# A nanobody on the helical face of a MerR regulator

The surface this nanobody covers is a patch of helices and adjoining loops on a MerR family transcriptional regulator from Actinomycetes. It mixes charged arginines with leucines and an exposed tyrosine.

Target: MRIGALSRETGVSPRLLRYYEEQGLLTSFREEGGHRRYGQDAPVVVRRIRTLLAAGLPTKVIRDVLPCASGSGEVLDACTLGHLRDRLAALEQQLTEIRTARDSLAALVAATEHAEQTAPLAGAA

Starting nanobody: QVQLVESGGGPVEAGGSLRLSCAASGRTLSNYAMAWFRQAPGKEREFLSVLLWQDDFTSIADSVKGRFTMSRDPAKITVYLQMNGLKPEDTAVYYCAAGPITITWNDDSPSSYDDWGQGTQVTVSS

Predicted complex (target, then binder):
């Protein structure tokens, strides 16, 4: 397929598709006439790249794990598992920190609301 | 959410240069894209450049390639747009934008960016 069709199918701009190619993540070939062409599996590869980017993996790591990836593009192969586990652990740590901050703020809001209710009632009484 | 403060716009003569700055604050920019757009009166916002923060990767729109470059200073959490060889048709409001790189993120789509600066006017006189 040509870059325009790949772009429409994946929702990725032609500029980003060329970037992925320059980074060694996506492969194209030239047909007669010099037009850039992509194989039947290119949409699956692009979806894998986007899934890994959305998970927060750096491009260098994505390059290392893409040769391991197979299947429909909805499930990544087990050989990516170490990188995914490391990223997941980092995300779990961030979630814990955010949860702690939310709980602390919620406690402050509740205490402030109680003080406001108590103070006006005591003053108005 | 990312707070963006642009600076460096103003009047400039044709052929001149300007360097726009956009300072970011409010959260960590890992897995974020930052971009420059511009909007001339009566036109849609035009994508100019993108920087992927984690990789320090930049890409420039074909319309300004060779004249504009994007860079960053990670210590100041700031991106720059260096504009050389300015022309009257470069007159526009220039916007800095930031957004997380999601599965639906696209570099040249304004809707992919959650946070926008107020814009800085660049006016190129002939």
């Amino acid at each position: 397929m040509r870059i325009g069709a790949l772009s429409r199918e994946t929702g990725v701009s032609p500029r980003l598709l060329r970037y992925y190619e320059e980074q060694g993540l996506l492969t194209s070939f030239r047909e007669e006439g010099g037009h850039r062409r992509y194989g039947q599996d290119a949409p699956v590869v692009v979806r894998r790249i986007r899934t890994l980017l959305a998970a927060g993996l750096p491009t260098k790591v994505i390059r290392d794990v893409l040769p391991c990836a197979s299947g429909s593009g909805e499930v990544l192969d087990a050989c990516t598992l170490g990188h995914l586990r490391d990223r997941l652990a980092a995300l779990e740590q961030q979630l814990t920190e955010i949860r702690t901050a939310r709980d602390s703020l919620a406690a402050l809001v509740a205490a402030t609301e109680h003080a406001e209710q108590t103070a006006p009632l005591a003053g108005a009484a | 959410q990312v707070q963006l403060v642009e600076s460096g716009g103003g009047p400039v003569e044709a052929g001149g240069s300007l360097r726009l700055s956009c300072a970011a604050s409010g959260r960590t920019l890992s897995n974020y894209a930052m971009a420059w757009f511009r909007q001339a009166p009566g036109k849609e916002r035009e994508f100019l450049s993108v920087l992927l923060w984690q990789d320090d990767f930049t890409s420039i729109a074909d319309s300004v390639k060779g004249r504009f470059t994007m860079s960053r200073d990670p210590a100041k959490i700031t991106v720059y747009l260096q504009m050389n060889g300015l022309k009257p048709e470069d007159t526009a409001v220039y916007y800095c934008a930031a957004g997380p790189i999601t599965i639906t993120w696209n570099d040249d789509s304004p809707s992919s960016y959650d946070d926008w600066g107020q814009g800085t006017q660049v006016t190129v006189s002939s």

No experiment stands behind these structures or binding outcomes; all are computed predictions. Numbering runs sequentially along each chain, not by an antibody scheme.

At the start, the binder's CDR2 loop meets target Y19, G56, P58 and T59, while CDR3 covers target S13, R15, L16, R50 and L53. Each mutant is built on, and compared with, the best design so far, called the incumbent.

## The CDR2 and CDR3 footprint

Under Q54S, F57T and N106M, predicted affinity for the target goes down sharply. In the incumbent, Q54 hydrogen-bonds to the backbone of target G56, F57 rests on target Y19, and N106 bonds to the backbone of target G11 and S13. The mutant cannot be placed reliably. Serine is shorter, threonine has no ring and methionine has no amide, so any of them could contribute.

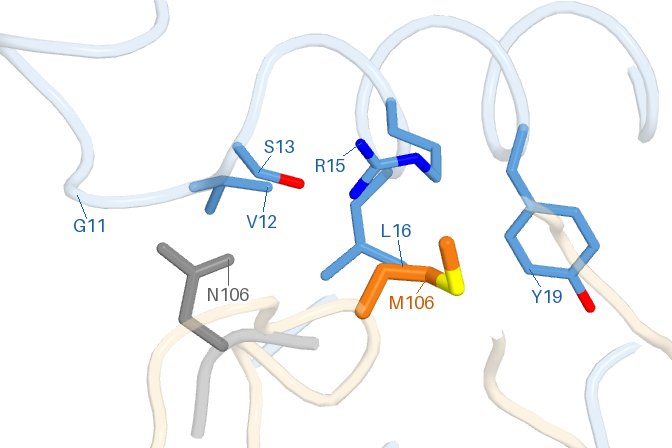
N106M on the incumbent's pose near target G11, V12 and S13, with the old side chain gray, the new one orange and target residues blue. Here and below, any dashes link polar atoms that lie close in one sampled model; the description keeps to bonds found in a majority of the models.

Set against the incumbent, the I103F, W105R and N106L mutant has its computed binding judged far worse. Binder I103 and W105 ordinarily hold target R50 through their backbones, with W105 also covering target L16. No dependable complex emerges. Arginine plausibly suits a site between leucine and another arginine poorly, and leucine cannot reproduce the polar side chain of binder N106.

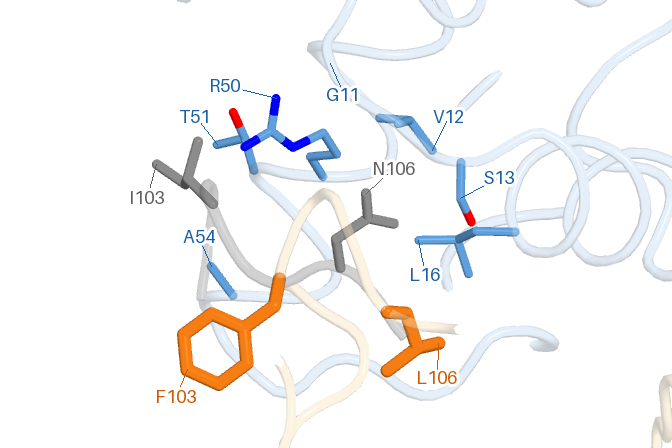
N106L and I103F, with target G11, S13, R50 and A54.

## Around target R15 and Y19

The F57H, I101V and D108S mutant is expected to bind more weakly than the incumbent. The original residues touch target Y19, touch target L53 and form a salt bridge with target R15, respectively. The new arrangement is uncertain, but less hydrophobic surface and a missing negative charge are both reasonable suspects.

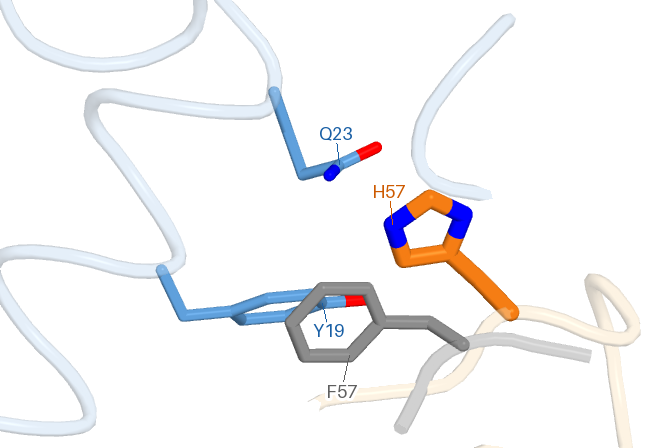
F57H beside target Y19 and Q23.

Once V50I, F57W and D108E are introduced, the modelled interaction strengthens, and this mutant becomes the incumbent. Where binder F57 meets only target Y19, W57 spreads over target R15, Y19 and E22 and hydrogen-bonds to E22. Binder E108 keeps the salt bridge to target R15, which binder I50 now grazes. Hydrogen bonds also shift: binder Q54 moves from the backbone of target G56 to that of T59, binder D55 trades that T59 backbone for target Y19, and binder N106 loses its bond to target G11. Tryptophan's broad ring and NH donor are an attractive explanation, although the mutation is not tested alone.

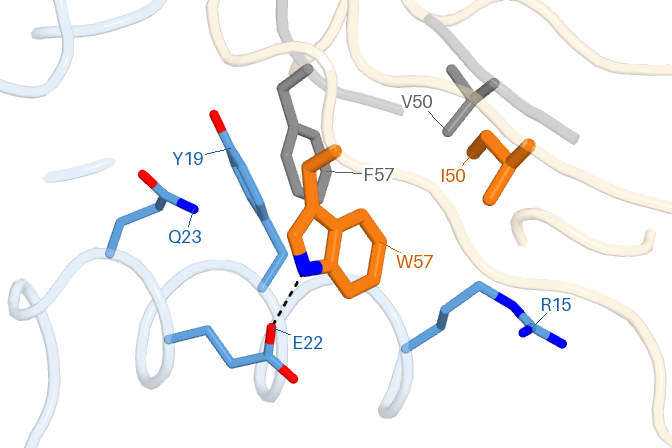
F57W and V50I, with target R15, Y19 and E22.

Against the incumbent, T104H with D107E is predicted to leave binding about unchanged, and neither is kept. Binder position 104 only brushes target R50 either way. Like aspartate, E107 hydrogen-bonds to target S13 and pairs with target R15, suggesting that either acid can serve. New contacts, from binder E107 to target L16 and binder I103 to target A54, bring no evident net benefit.

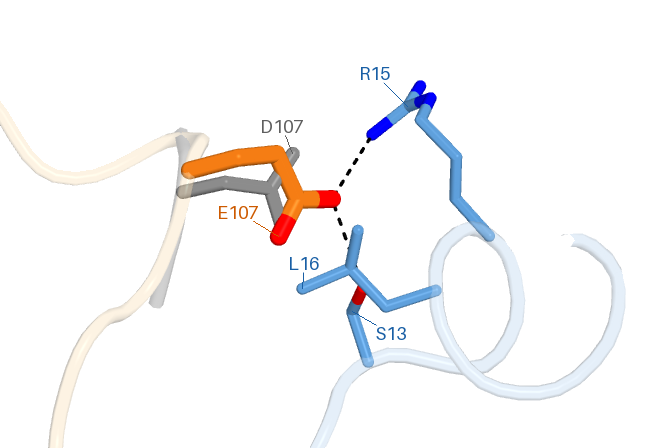
D107E near target S13, R15 and L16, with the old binder laid onto the new pose.

Modelling suggests that with N31R and S59P the binder loses much of its affinity. Binder N31 only skims target L53 and G56, but S59 lies against target R15 and hydrogen-bonds to it. The mutant has no trustworthy placement. Proline removes the hydroxyl and constrains the backbone, though the bulky arginine could also be responsible.

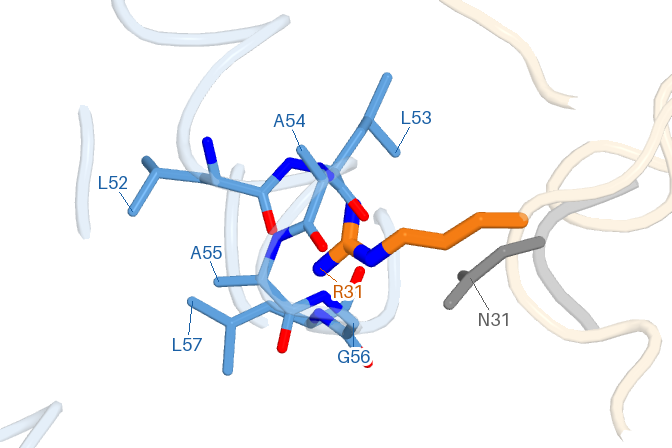
N31R on the incumbent's pose, near target L53, A54 and G56.

## Target T59 and the neighbouring helices

Under D55S, I103V and D107E, computed affinity falls steeply. Binder D55 nestles among target Y19, Q23 and T59, hydrogen-bonding to Y19 and T59, whereas binder I103 has no persistent contact in this incumbent. The mutant's contacts are unresolved. Because D107E appears tolerated alongside T104H, suspicion falls mainly on the loss of D55.

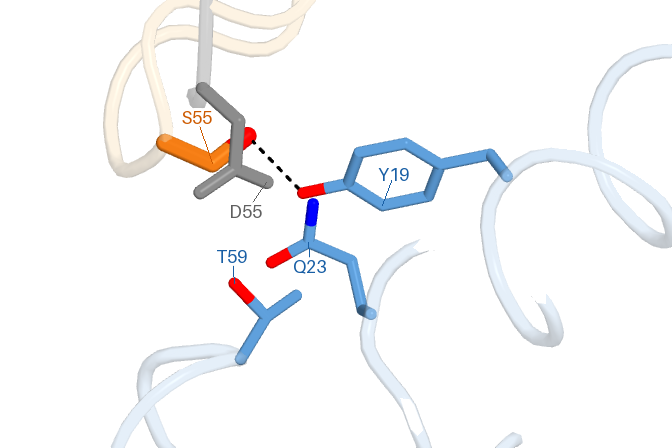
D55S among target Y19, Q23 and T59.

The S59L, I101R and T104I mutant is compared with the incumbent, and its predicted binding is much worse. Leucine cannot make the hydroxyl bond from binder S59 to target R15, and arginine puts a charge where binder I101 meets hydrophobic target L53. Binder T104 has only a glancing contact with target R50 to lose. Without a reliable mutant structure, the cause stays open.

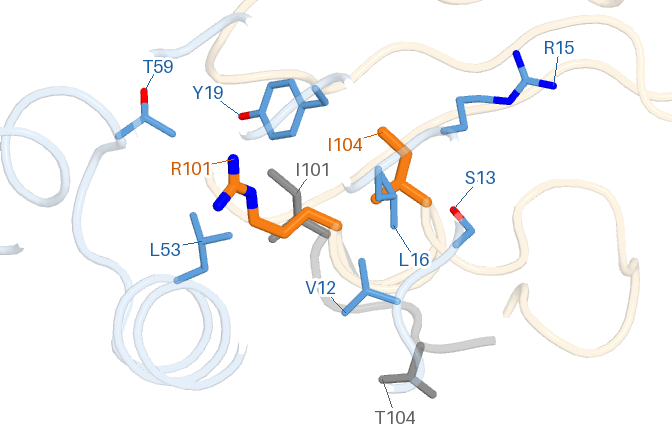
I101R and T104I on the incumbent's pose, with target L16, Y19 and L53.

The I50Y, D55G and E108L mutant is expected to bind far more weakly than the incumbent. It finds no convincing orientation. Glycine deletes the side chain linking target Y19 and T59, leucine removes a salt bridge to target R15, and tyrosine may crowd the spot where binder I50 just reaches that arginine.

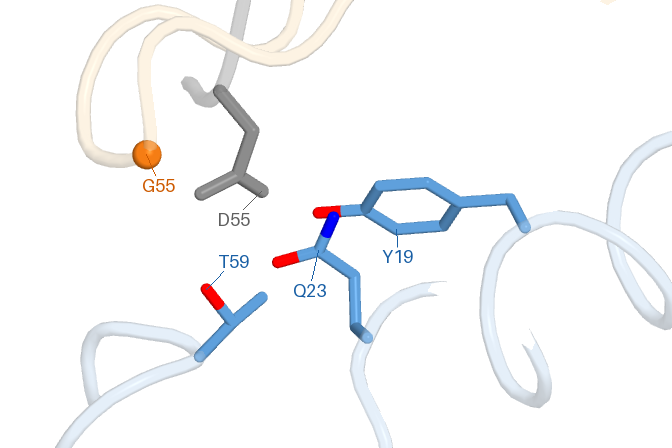
D55G with target Y19, Q23 and T59.

## From target L16 and R50 across to Y19

Once P100R and W105F are introduced, the predicted interaction strengthens, and both pass into the incumbent. Binder W105 by now only grazes target G11, while F105 recovers the starting design's contact with target L16 and backbone bond to target R50. Binder I103 also settles against target A54. The smaller ring may simply fit better. Binder R100 replaces a proline with no regular contact and sits near the like charge of target R87, which does not explain a gain.

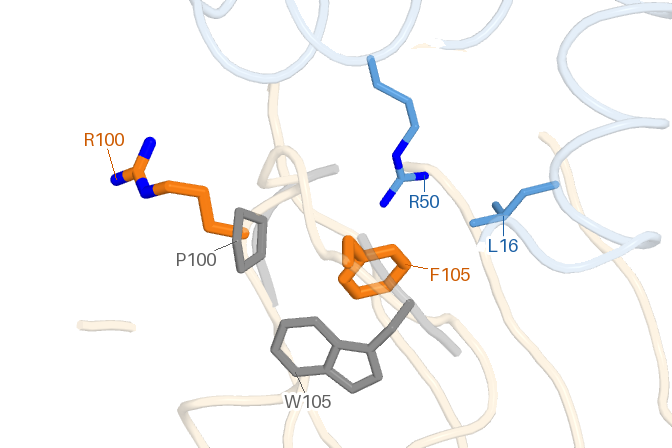
W105F and P100R with target L16 and R50, the old binder laid onto the new pose.

D55Y, S59R and I103T are predicted to make a much poorer binder than the incumbent. The replaced residues engage target Y19 and T59, target R15, and target R50 and A54, respectively. Although the new geometry is unclear, tyrosine may be too large for the aspartate's site, and binder R59 would probably repel target R15.

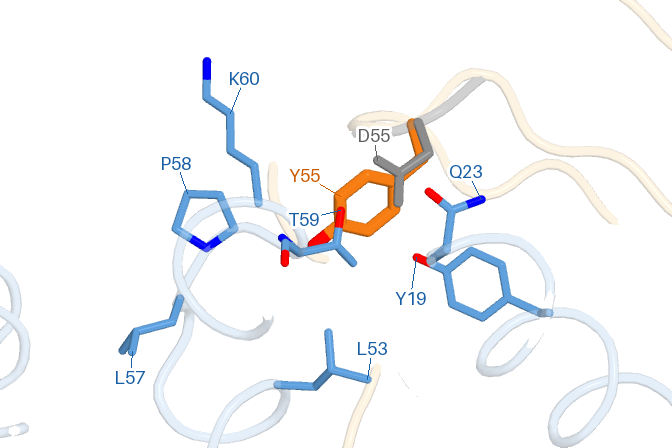
D55Y on the incumbent's pose, near target Y19, Q23, P58 and T59.

Modelling suggests that with I50F, T104G and D107T the binder loses a great deal of affinity. Binder I50 and T104 touch the target only lightly, but D107 bonds to target S13, lies against L16 and pairs with R15. No clear binding mode remains. Losing that charge is a likely cause, though extra bulk at binder position 50 or a more flexible CDR3 could add to it.

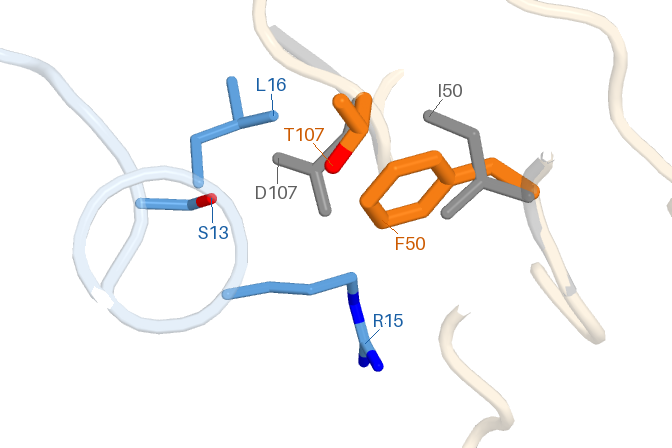
D107T and I50F, with target S13, R15 and L16.

Under L52F, W57K and I103Q, predicted affinity drops markedly. Binder K57 still touches target Y19 but gives up tryptophan's contacts with target R15 and E22. Binder F52 adds target L16 to its Y19 contact, while Q103 keeps the backbone bond to target R50 and exchanges target A54 for packing and a hydrogen bond with T51. Elsewhere, binder F105 leaves target L16, and the bonds from binder Q54 to target T59 and binder D55 to target Y19 disappear. The new contacts apparently cannot repay these losses.

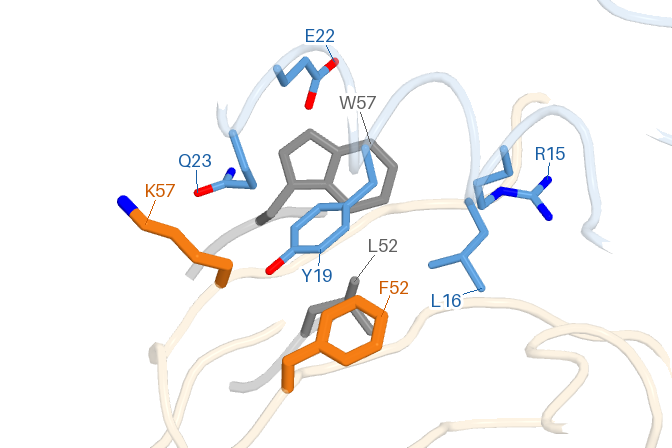
W57K and L52F, with target R15, L16, Y19 and E22.

The D55I, D107E and E108K mutant is weighed against the incumbent, and its computed binding is judged far worse. In the incumbent, D55 hydrogen-bonds to target Y19 and T59, while D107 and E108 both form salt bridges with target R15. Where the mutant sits is uncertain. Binder E107 keeps its negative charge, so the likelier causes are isoleucine, whose side chain cannot hydrogen-bond, and lysine, which would repel target R15.

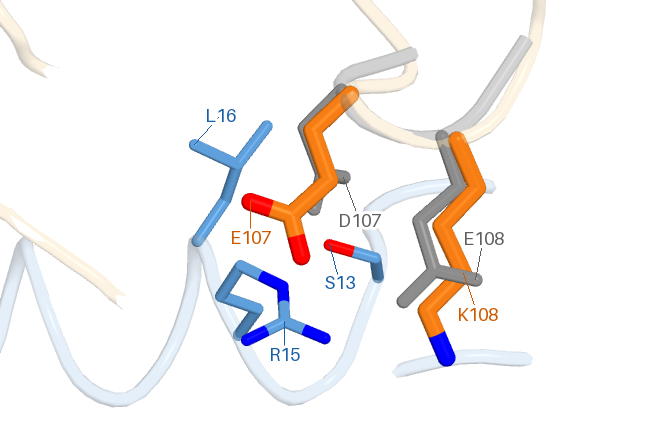
D107E and E108K on the incumbent's pose, with target S13, R15 and L16.

The L52I, I101M and D114S mutant is expected to bind more strongly than the incumbent, and replaces it. Binder I52 preserves the contact with target Y19. Flexible M101 lightly touches target L16 and Y19 as well as L53 and A54, perhaps filling the space better. Binder position 114 has no lasting contact before or after, so the contacts explain this gain only weakly.

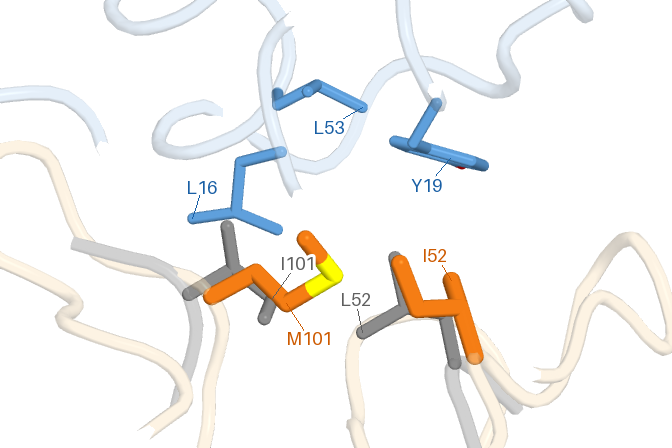
L52I and I101M, with target L16, Y19 and L53.

## The whole interface

The best design carries V50I, L52I, F57W, P100R, I101M, W105F, D108E and D114S. It is predicted to bind far better than the start, with a confidently modelled interface in which binder R100 now hydrogen-bonds to the backbone of target A54.

Final nanobody: QVQLVESGGGPVEAGGSLRLSCAASGRTLSNYAMAWFRQAPGKEREFLSILIWQDDWTSIADSVKGRFTMSRDPAKITVYLQMNGLKPEDTAVYYCAAGRMTITFNDESPSSYSDWGQGTQVTVSS

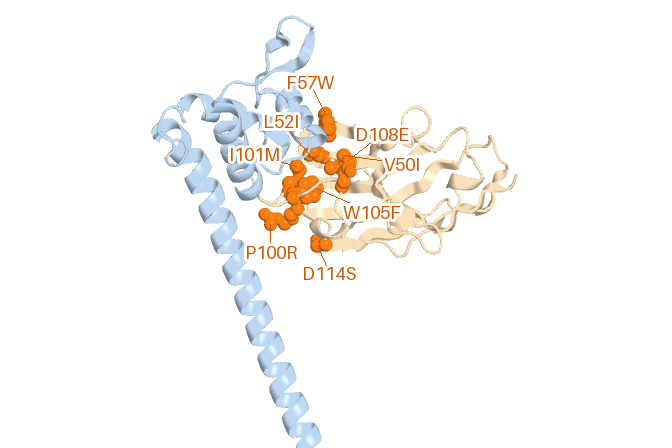
The final complex, with the target pale blue, the binder pale orange and side chains that differ from the start as orange spheres.

The predictions favor a binder that surrounds target R15 with acids at positions 107 and 108 and a small hydroxyl at 59. Around target Y19, they favor tryptophan at binder position 57, aspartate at 55 to bridge to target T59, and an aliphatic residue at 52. In CDR3, hydrophobic M101, I103 and F105 suit the patch formed by target L16, L53 and A54, while the loop's backbone holds target R50.

Because the mutations come in groups, these preferences are inferences. They argue against removing the acids near target R15, putting positive charge at binder positions 57, 59, 101, 105 or 108, and giving up the compact, hydrogen-bonding D55.